# Substitutions in a minibinder for a reverse transcriptase zinc-binding domain

The target is a reverse transcriptase zinc-binding domain-containing protein from Microthlaspi erraticum.

Target sequence: MKDIAKDPNNKLWVEYNFMGEAYGSGSVKLSSYLGPLVREHVPVTLSSWTKLSESLKIVLWKSVQARFELDEDYQWKSILQQLGCLWRSSKSRLVTQILKE

Starting binder: QDRIIAEYGDDIAVLQDDDGNYYLYFKDEDGNYVDPDPLIFDGKPVTEKQAKKVAKAFLELEKENQ

Every structure and every effect on binding described here comes from computation, not experiment.

## D35->E + D37->N + A57->L

The starting binder is the first template, the best design so far. Its D35 grazes target S47, D37 forms a salt bridge with target R88, and A57 rests against target I98. The predicted effect is strongly negative. No reliable binding pose emerges, so the cause remains open.

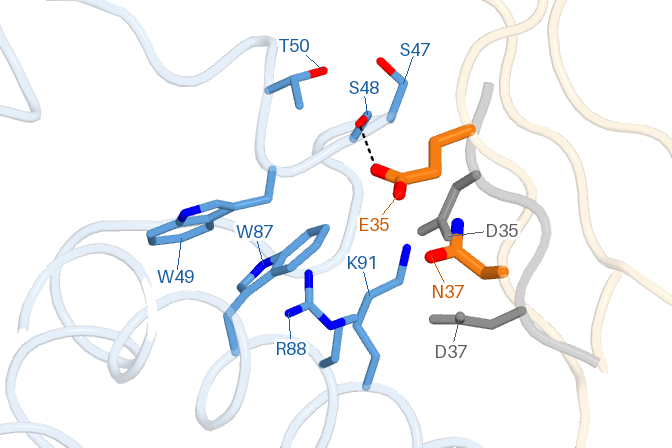
Binder D35->E and D37->N near target S47, R88 and K91, with old side chains gray, new ones orange and target residues blue. The close-ups each come from a single predicted structure, whose polar contacts are dashed; a bond that most other predictions lack is treated as absent in the text.

## D35->G + L39->M + E62->S

Binder strand residue L39 lies against target V95, while D35 and E62 only brush target S47 and T45. The substitutions are expected to hurt. Placement becomes uncertain, possibly because glycine and methionine both add flexibility.

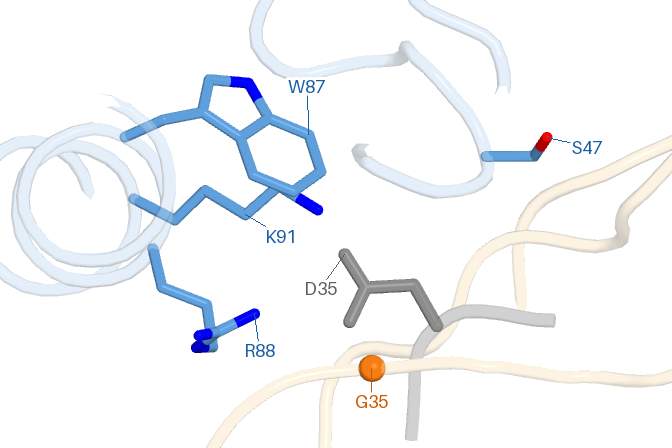
Binder D35->G near target S47 and R88.

## D30->Q + Q50->V + V54->Y

In the binder's helix, Q50 touches target L99 and V54 meets target V95 and L99; loop residue D30 has no steady partner. This variant is predicted to be very damaging. It has no dependable pose, and tyrosine may be too large for valine's space.

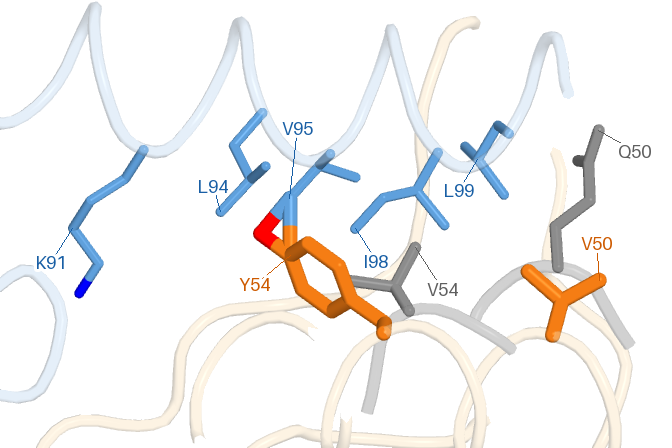
Binder V54->Y and Q50->V beside target V95 and L99.

## F26->L + D35->N + V54->L

Binder F26 sits on a strand against target T45, D35 skims target S47, and V54 contacts target V95 and L99. The predicted effect is negative. The complex is poorly defined. Leucine preserves hydrophobic character at both sites, which suggests that shape may matter too.

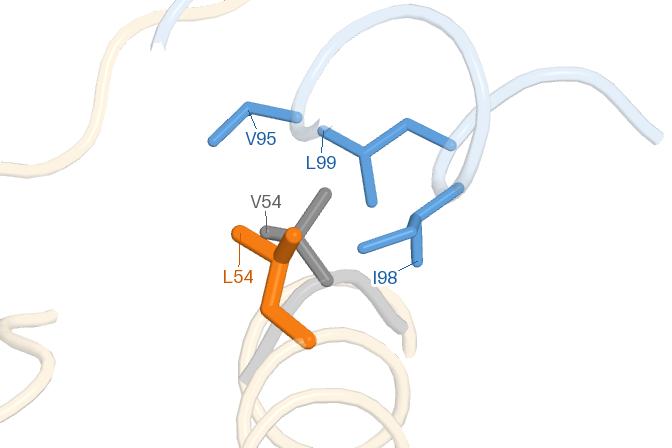
Binder V54->L with target V95, I98 and L99.

## F26->Q + D35->E + F41->M

Two binder rings are replaced: F26 on target T45, and F41 across target T96, L99 and K100. D35 lies at the edge of target S47. The combination is expected to hurt. The model cannot settle on a pose, perhaps because flexible chains replace broad packing surfaces.

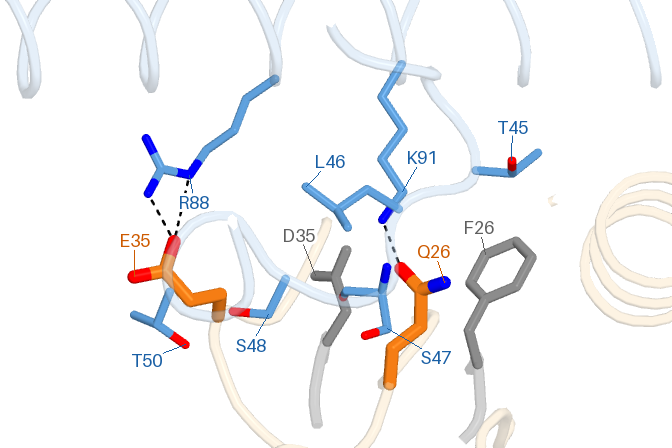
Binder F26->Q and D35->E near target T45, S47 and R88.

## F41->H + V54->M + F58->Y

Binder F58 nestles among target V44, L94, V95 and I98, while F41 and V54 share target L99. A strongly negative effect is predicted. No trustworthy pose results. Histidine and tyrosine bring polar atoms to largely nonpolar surfaces, where burying them could be costly.

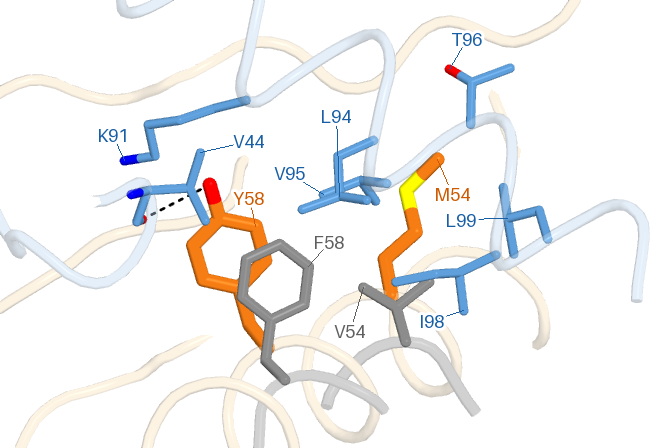
Binder F58->Y and V54->M among target V44, L94, V95 and I98.

## V46->L + K53->S + V54->L

Binder K53 lies along target I98 and L99 and hydrogen-bonds to the backbone of target E101. Binder V54 also packs against L99, which V46 just reaches. These substitutions are expected to hurt badly. The binding mode is unresolved, but serine probably cannot match lysine's reach.

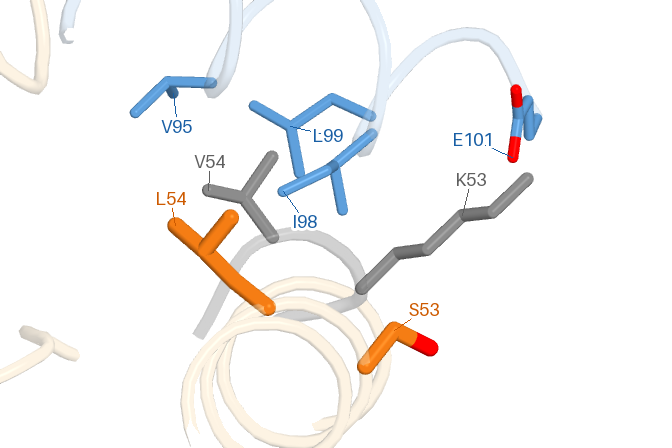
Binder V54->L and K53->S near target I98, L99 and E101.

## K27->Q + V34->E + F58->V

Binder K27 brushes target S47, V34 covers target S47 and S48, and F58 occupies the hydrophobic patch around target L94. The variant is predicted to be damaging. Its position is uncertain; a small valine at 58 may leave that patch underfilled.

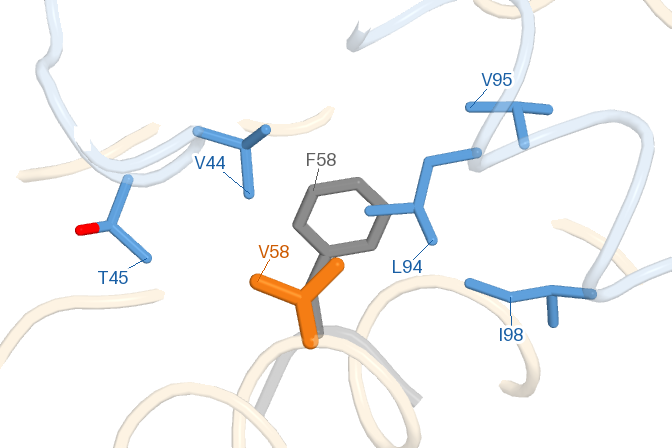
Binder F58->V facing target V44, L94, V95 and I98.

## D35->N + I40->S + F58->W

Binder D35 and I40 make marginal contact with target S47 and V95, respectively, whereas F58 is well surrounded. The predicted effect is negative. Again no convincing pose appears. With smaller, larger and more polar replacements all in losing variants, phenylalanine seems well matched to position 58, though none is tested alone.

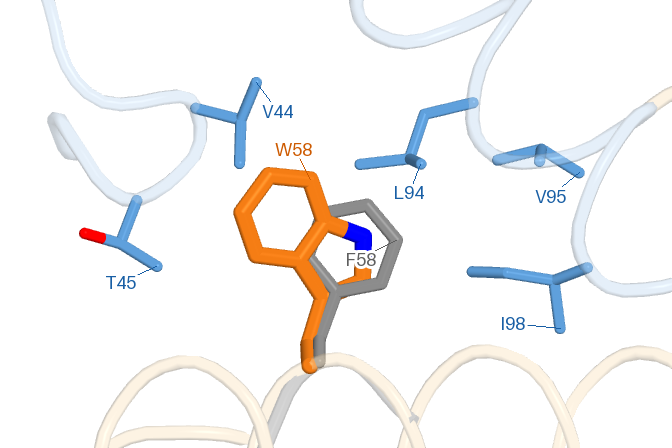
Binder F58->W, laid onto the earlier design's pose, near target V44, L94 and I98.

## F26->Y + F41->H + K53->Y

Binder F26 contacts target T45, while F41 and K53 flank target L99. The changes are expected to hurt. Docking is ambiguous, and either a more polar ring at 41 or the loss of lysine's charged tip could contribute.

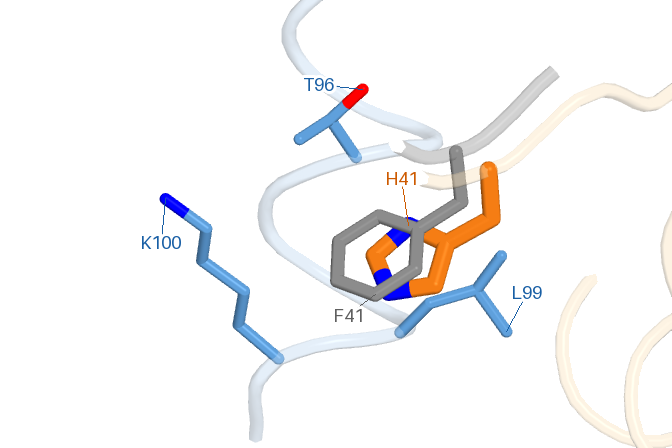
Binder F41->H beside target T96, L99 and K100.

## F26->M + V34->P + D37->H

Binder F26 and V34 rest on the target loop, at T45 and at S47 and S48, while D37 pairs with target R88. The predicted effect is strongly positive, and this variant becomes the template.

M26 reaches both T45 and S47, and P34 keeps valine's contacts, perhaps while stiffening the binder loop. H37 gives up the salt bridge to pack against target K91 and S92, hydrogen-bonding to the latter. Binder D30 also gains a salt bridge with target K51. The broader contact plausibly helps, but no single substitution can take the credit.

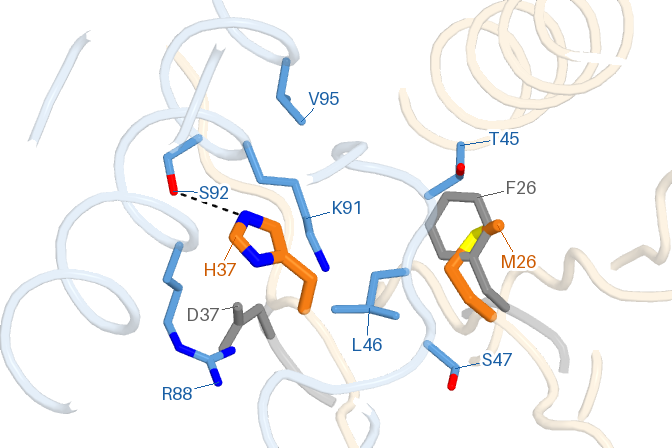
Binder F26->M and D37->H with target T45, S47, K91 and S92.

## L39->Y + I40->K + K53->G

In the new template, L39 packs against target V95 and I40 grazes it. K53 covers target I98 and L99 and forms a salt bridge with target E101. The variant is predicted to be severely damaging. No credible pose survives. Glycine removes those side-chain interactions and may destabilize the binder's helix.

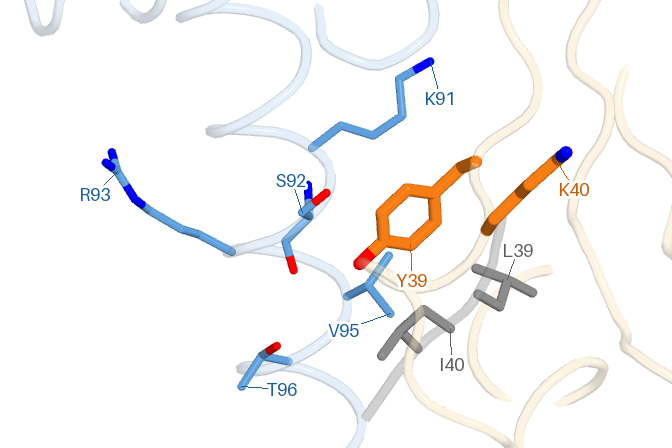
Binder L39->Y and I40->K, laid onto the earlier design's pose, near target S92, V95 and T96.

## D30->N + F41->Q + L61->S

Binder D30 pairs with target K51, F41 spans target T96, L99 and K100, and L61 skims target V44 and L94. A negative effect is predicted. N30 loses the salt bridge, Q41 retains only L99, and S61 just reaches V44. The reduced contact probably outweighs a new hydrogen bond from binder K53 to the backbone of target I98.

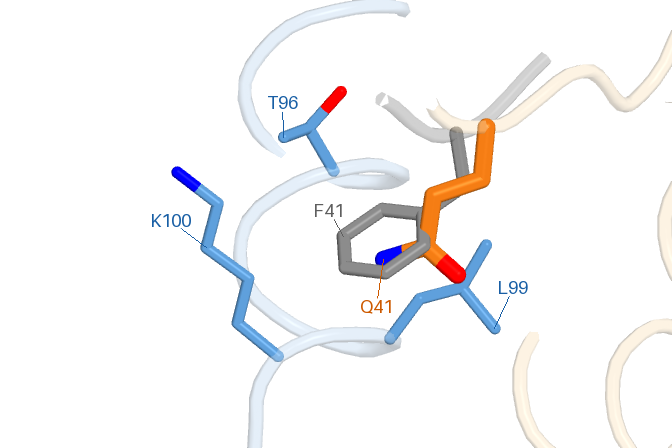
Binder F41->Q with target T96, L99 and K100.

## D35->E + E62->Y + E64->A

Binder D35 now touches target S48 and forms a salt bridge with target R88. E62 lies against target T45, and E64 has no steady contact. These substitutions are expected to help and are carried forward.

E35 keeps aspartate's contacts and adds hydrogen bonds to target S48 and the backbone of target W49. Y62 stays on T45, A64 makes no steady contact, and binder D30 loses its salt bridge. Glutamate's extra reach is a plausible reason for the gain. It also appears in two losing variants of the starting binder, so any benefit seems to depend on context.

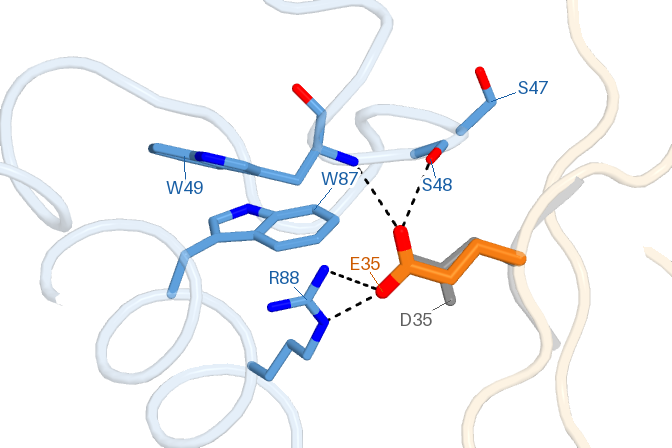
Binder D35->E beside target S48, W49 and R88.

## M26->F + P34->V + H37->F

Binder M26 and P34, both touching target S47, revert to their starting residues. H37 is hydrogen-bonded to target S92. The variant is predicted to be damaging. F26 keeps methionine's contacts, but V34 loses target S48, and F37 packs against target K91 and S92 without the hydrogen bond. Histidine may suit this polar site because it both packs and bonds.

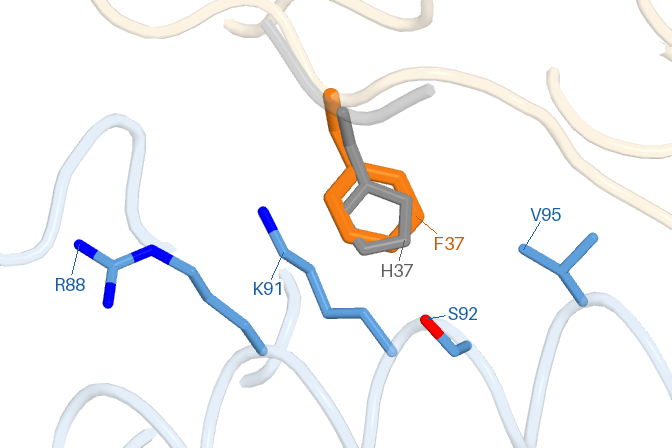
Binder H37->F near target K91 and S92.

## E35->F + H37->E + V54->L

Binder E35 links target S48, W49 and R88, H37 engages target K91 and S92, and V54 meets target V95 and L99. The predicted effect is sharply negative. The pose becomes unreliable. Phenylalanine cannot make glutamate's polar bonds, a likely cost, and V54->L once more accompanies a loss.

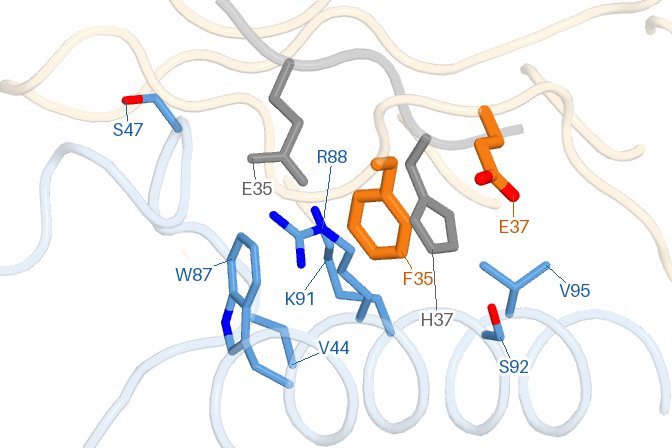
Binder E35->F and H37->E, laid onto the earlier design's pose, near target R88, K91 and S92.

## M26->Y + A57->M + Y62->T

Binder M26 covers target T45 and S47, A57 touches target I98, and Y62 touches T45. The changes are expected to hurt. Yet all these contacts persist, Y26 adds target V44, and binder D30 regains its salt bridge with target K51. The contacts do not explain this outcome.

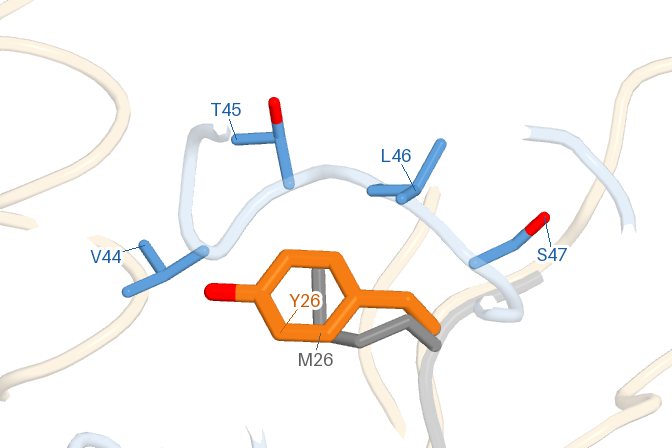
Binder M26->Y with target V44, T45 and S47.

## M26->F + P34->E + H37->E

Binder M26 and P34 line the target loop from T45 to S48, while H37 bonds to target S92. The combination is predicted to be highly damaging.

F26 preserves methionine's contacts. E34 hydrogen-bonds to target S48 and touches target K51, but binder E35 loses S48 and binder D28 loses K51. E37 abandons K91 and S92 and only grazes target R88. The added acids may compete with their neighbors for partners, even on this basic surface.

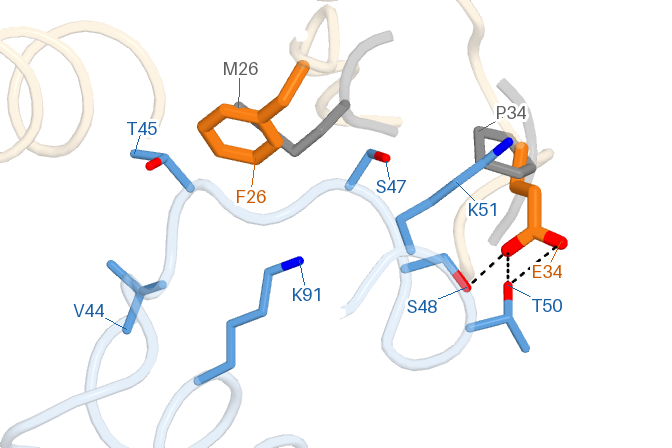
Binder P34->E and M26->F near target T45, S48 and K51.

## M26->I + I40->E + E60->K

Binder M26 rests on target T45 and S47, I40 brushes target V95 and T96, and E60 has no steady partner. The variant is predicted to be advantageous and becomes the template. Each position keeps the same contacts, while binder H37 gains packing against target R88. Branched isoleucine may fit the loop more firmly, but the contacts give little explanation.

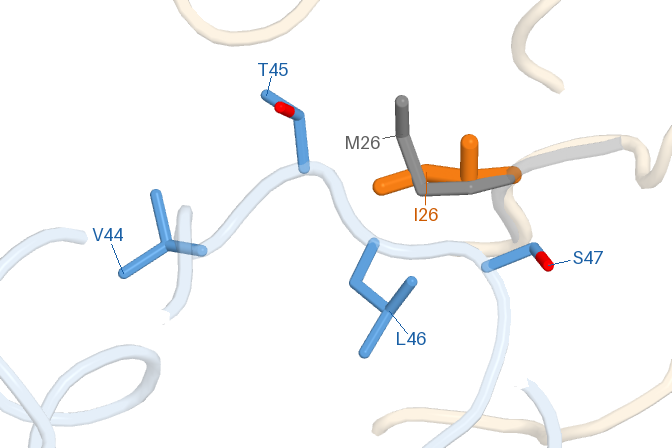
Binder M26->I with target T45 and S47.

## The resulting design

The best design overall carries F26->I + V34->P + D35->E + D37->H + I40->E + E60->K + E62->Y + E64->A. Its modelled interface is confident, and it is predicted to bind far better than the starting binder.

Final binder: QDRIIAEYGDDIAVLQDDDGNYYLYIKDEDGNYPEPHPLEFDGKPVTEKQAKKVAKAFLKLYKANQ

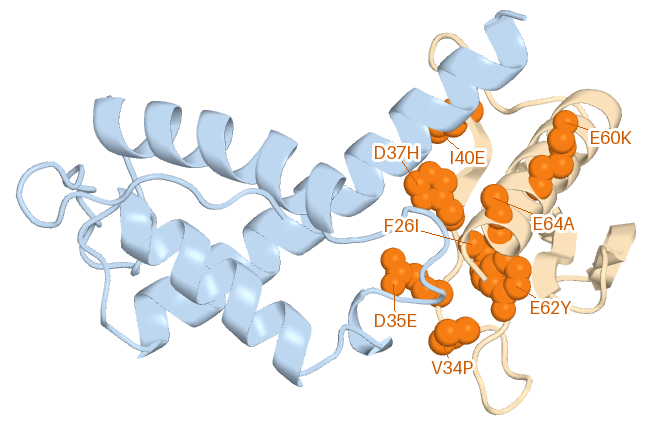
The final complex, with the target pale blue, the binder pale orange and side chains that differ from the start as orange spheres.

## What this target wants from a binder

The predictions favor keeping the hydrophobic contacts to the target helix around L94, V95, I98 and L99: binder L39, F41, compact V54 and A57, and F58. Binder K53 supplies a long chain that packs against I98 and bonds to the nearby target backbone.

Along the target loop from T45 to S48, they favor isoleucine or methionine at binder position 26 and proline at 34, with Y62 on T45 and D28 paired with target K51. For the polar surface, they favor glutamate at 35, linking target S48, W49 and R88, and histidine at 37, bonding to target S92.

They disfavor enlarging binder V54, replacing F41 or F58, shortening K53, and placing glutamate at 34 or 37. Because every variant combines substitutions, each of these preferences remains an inference.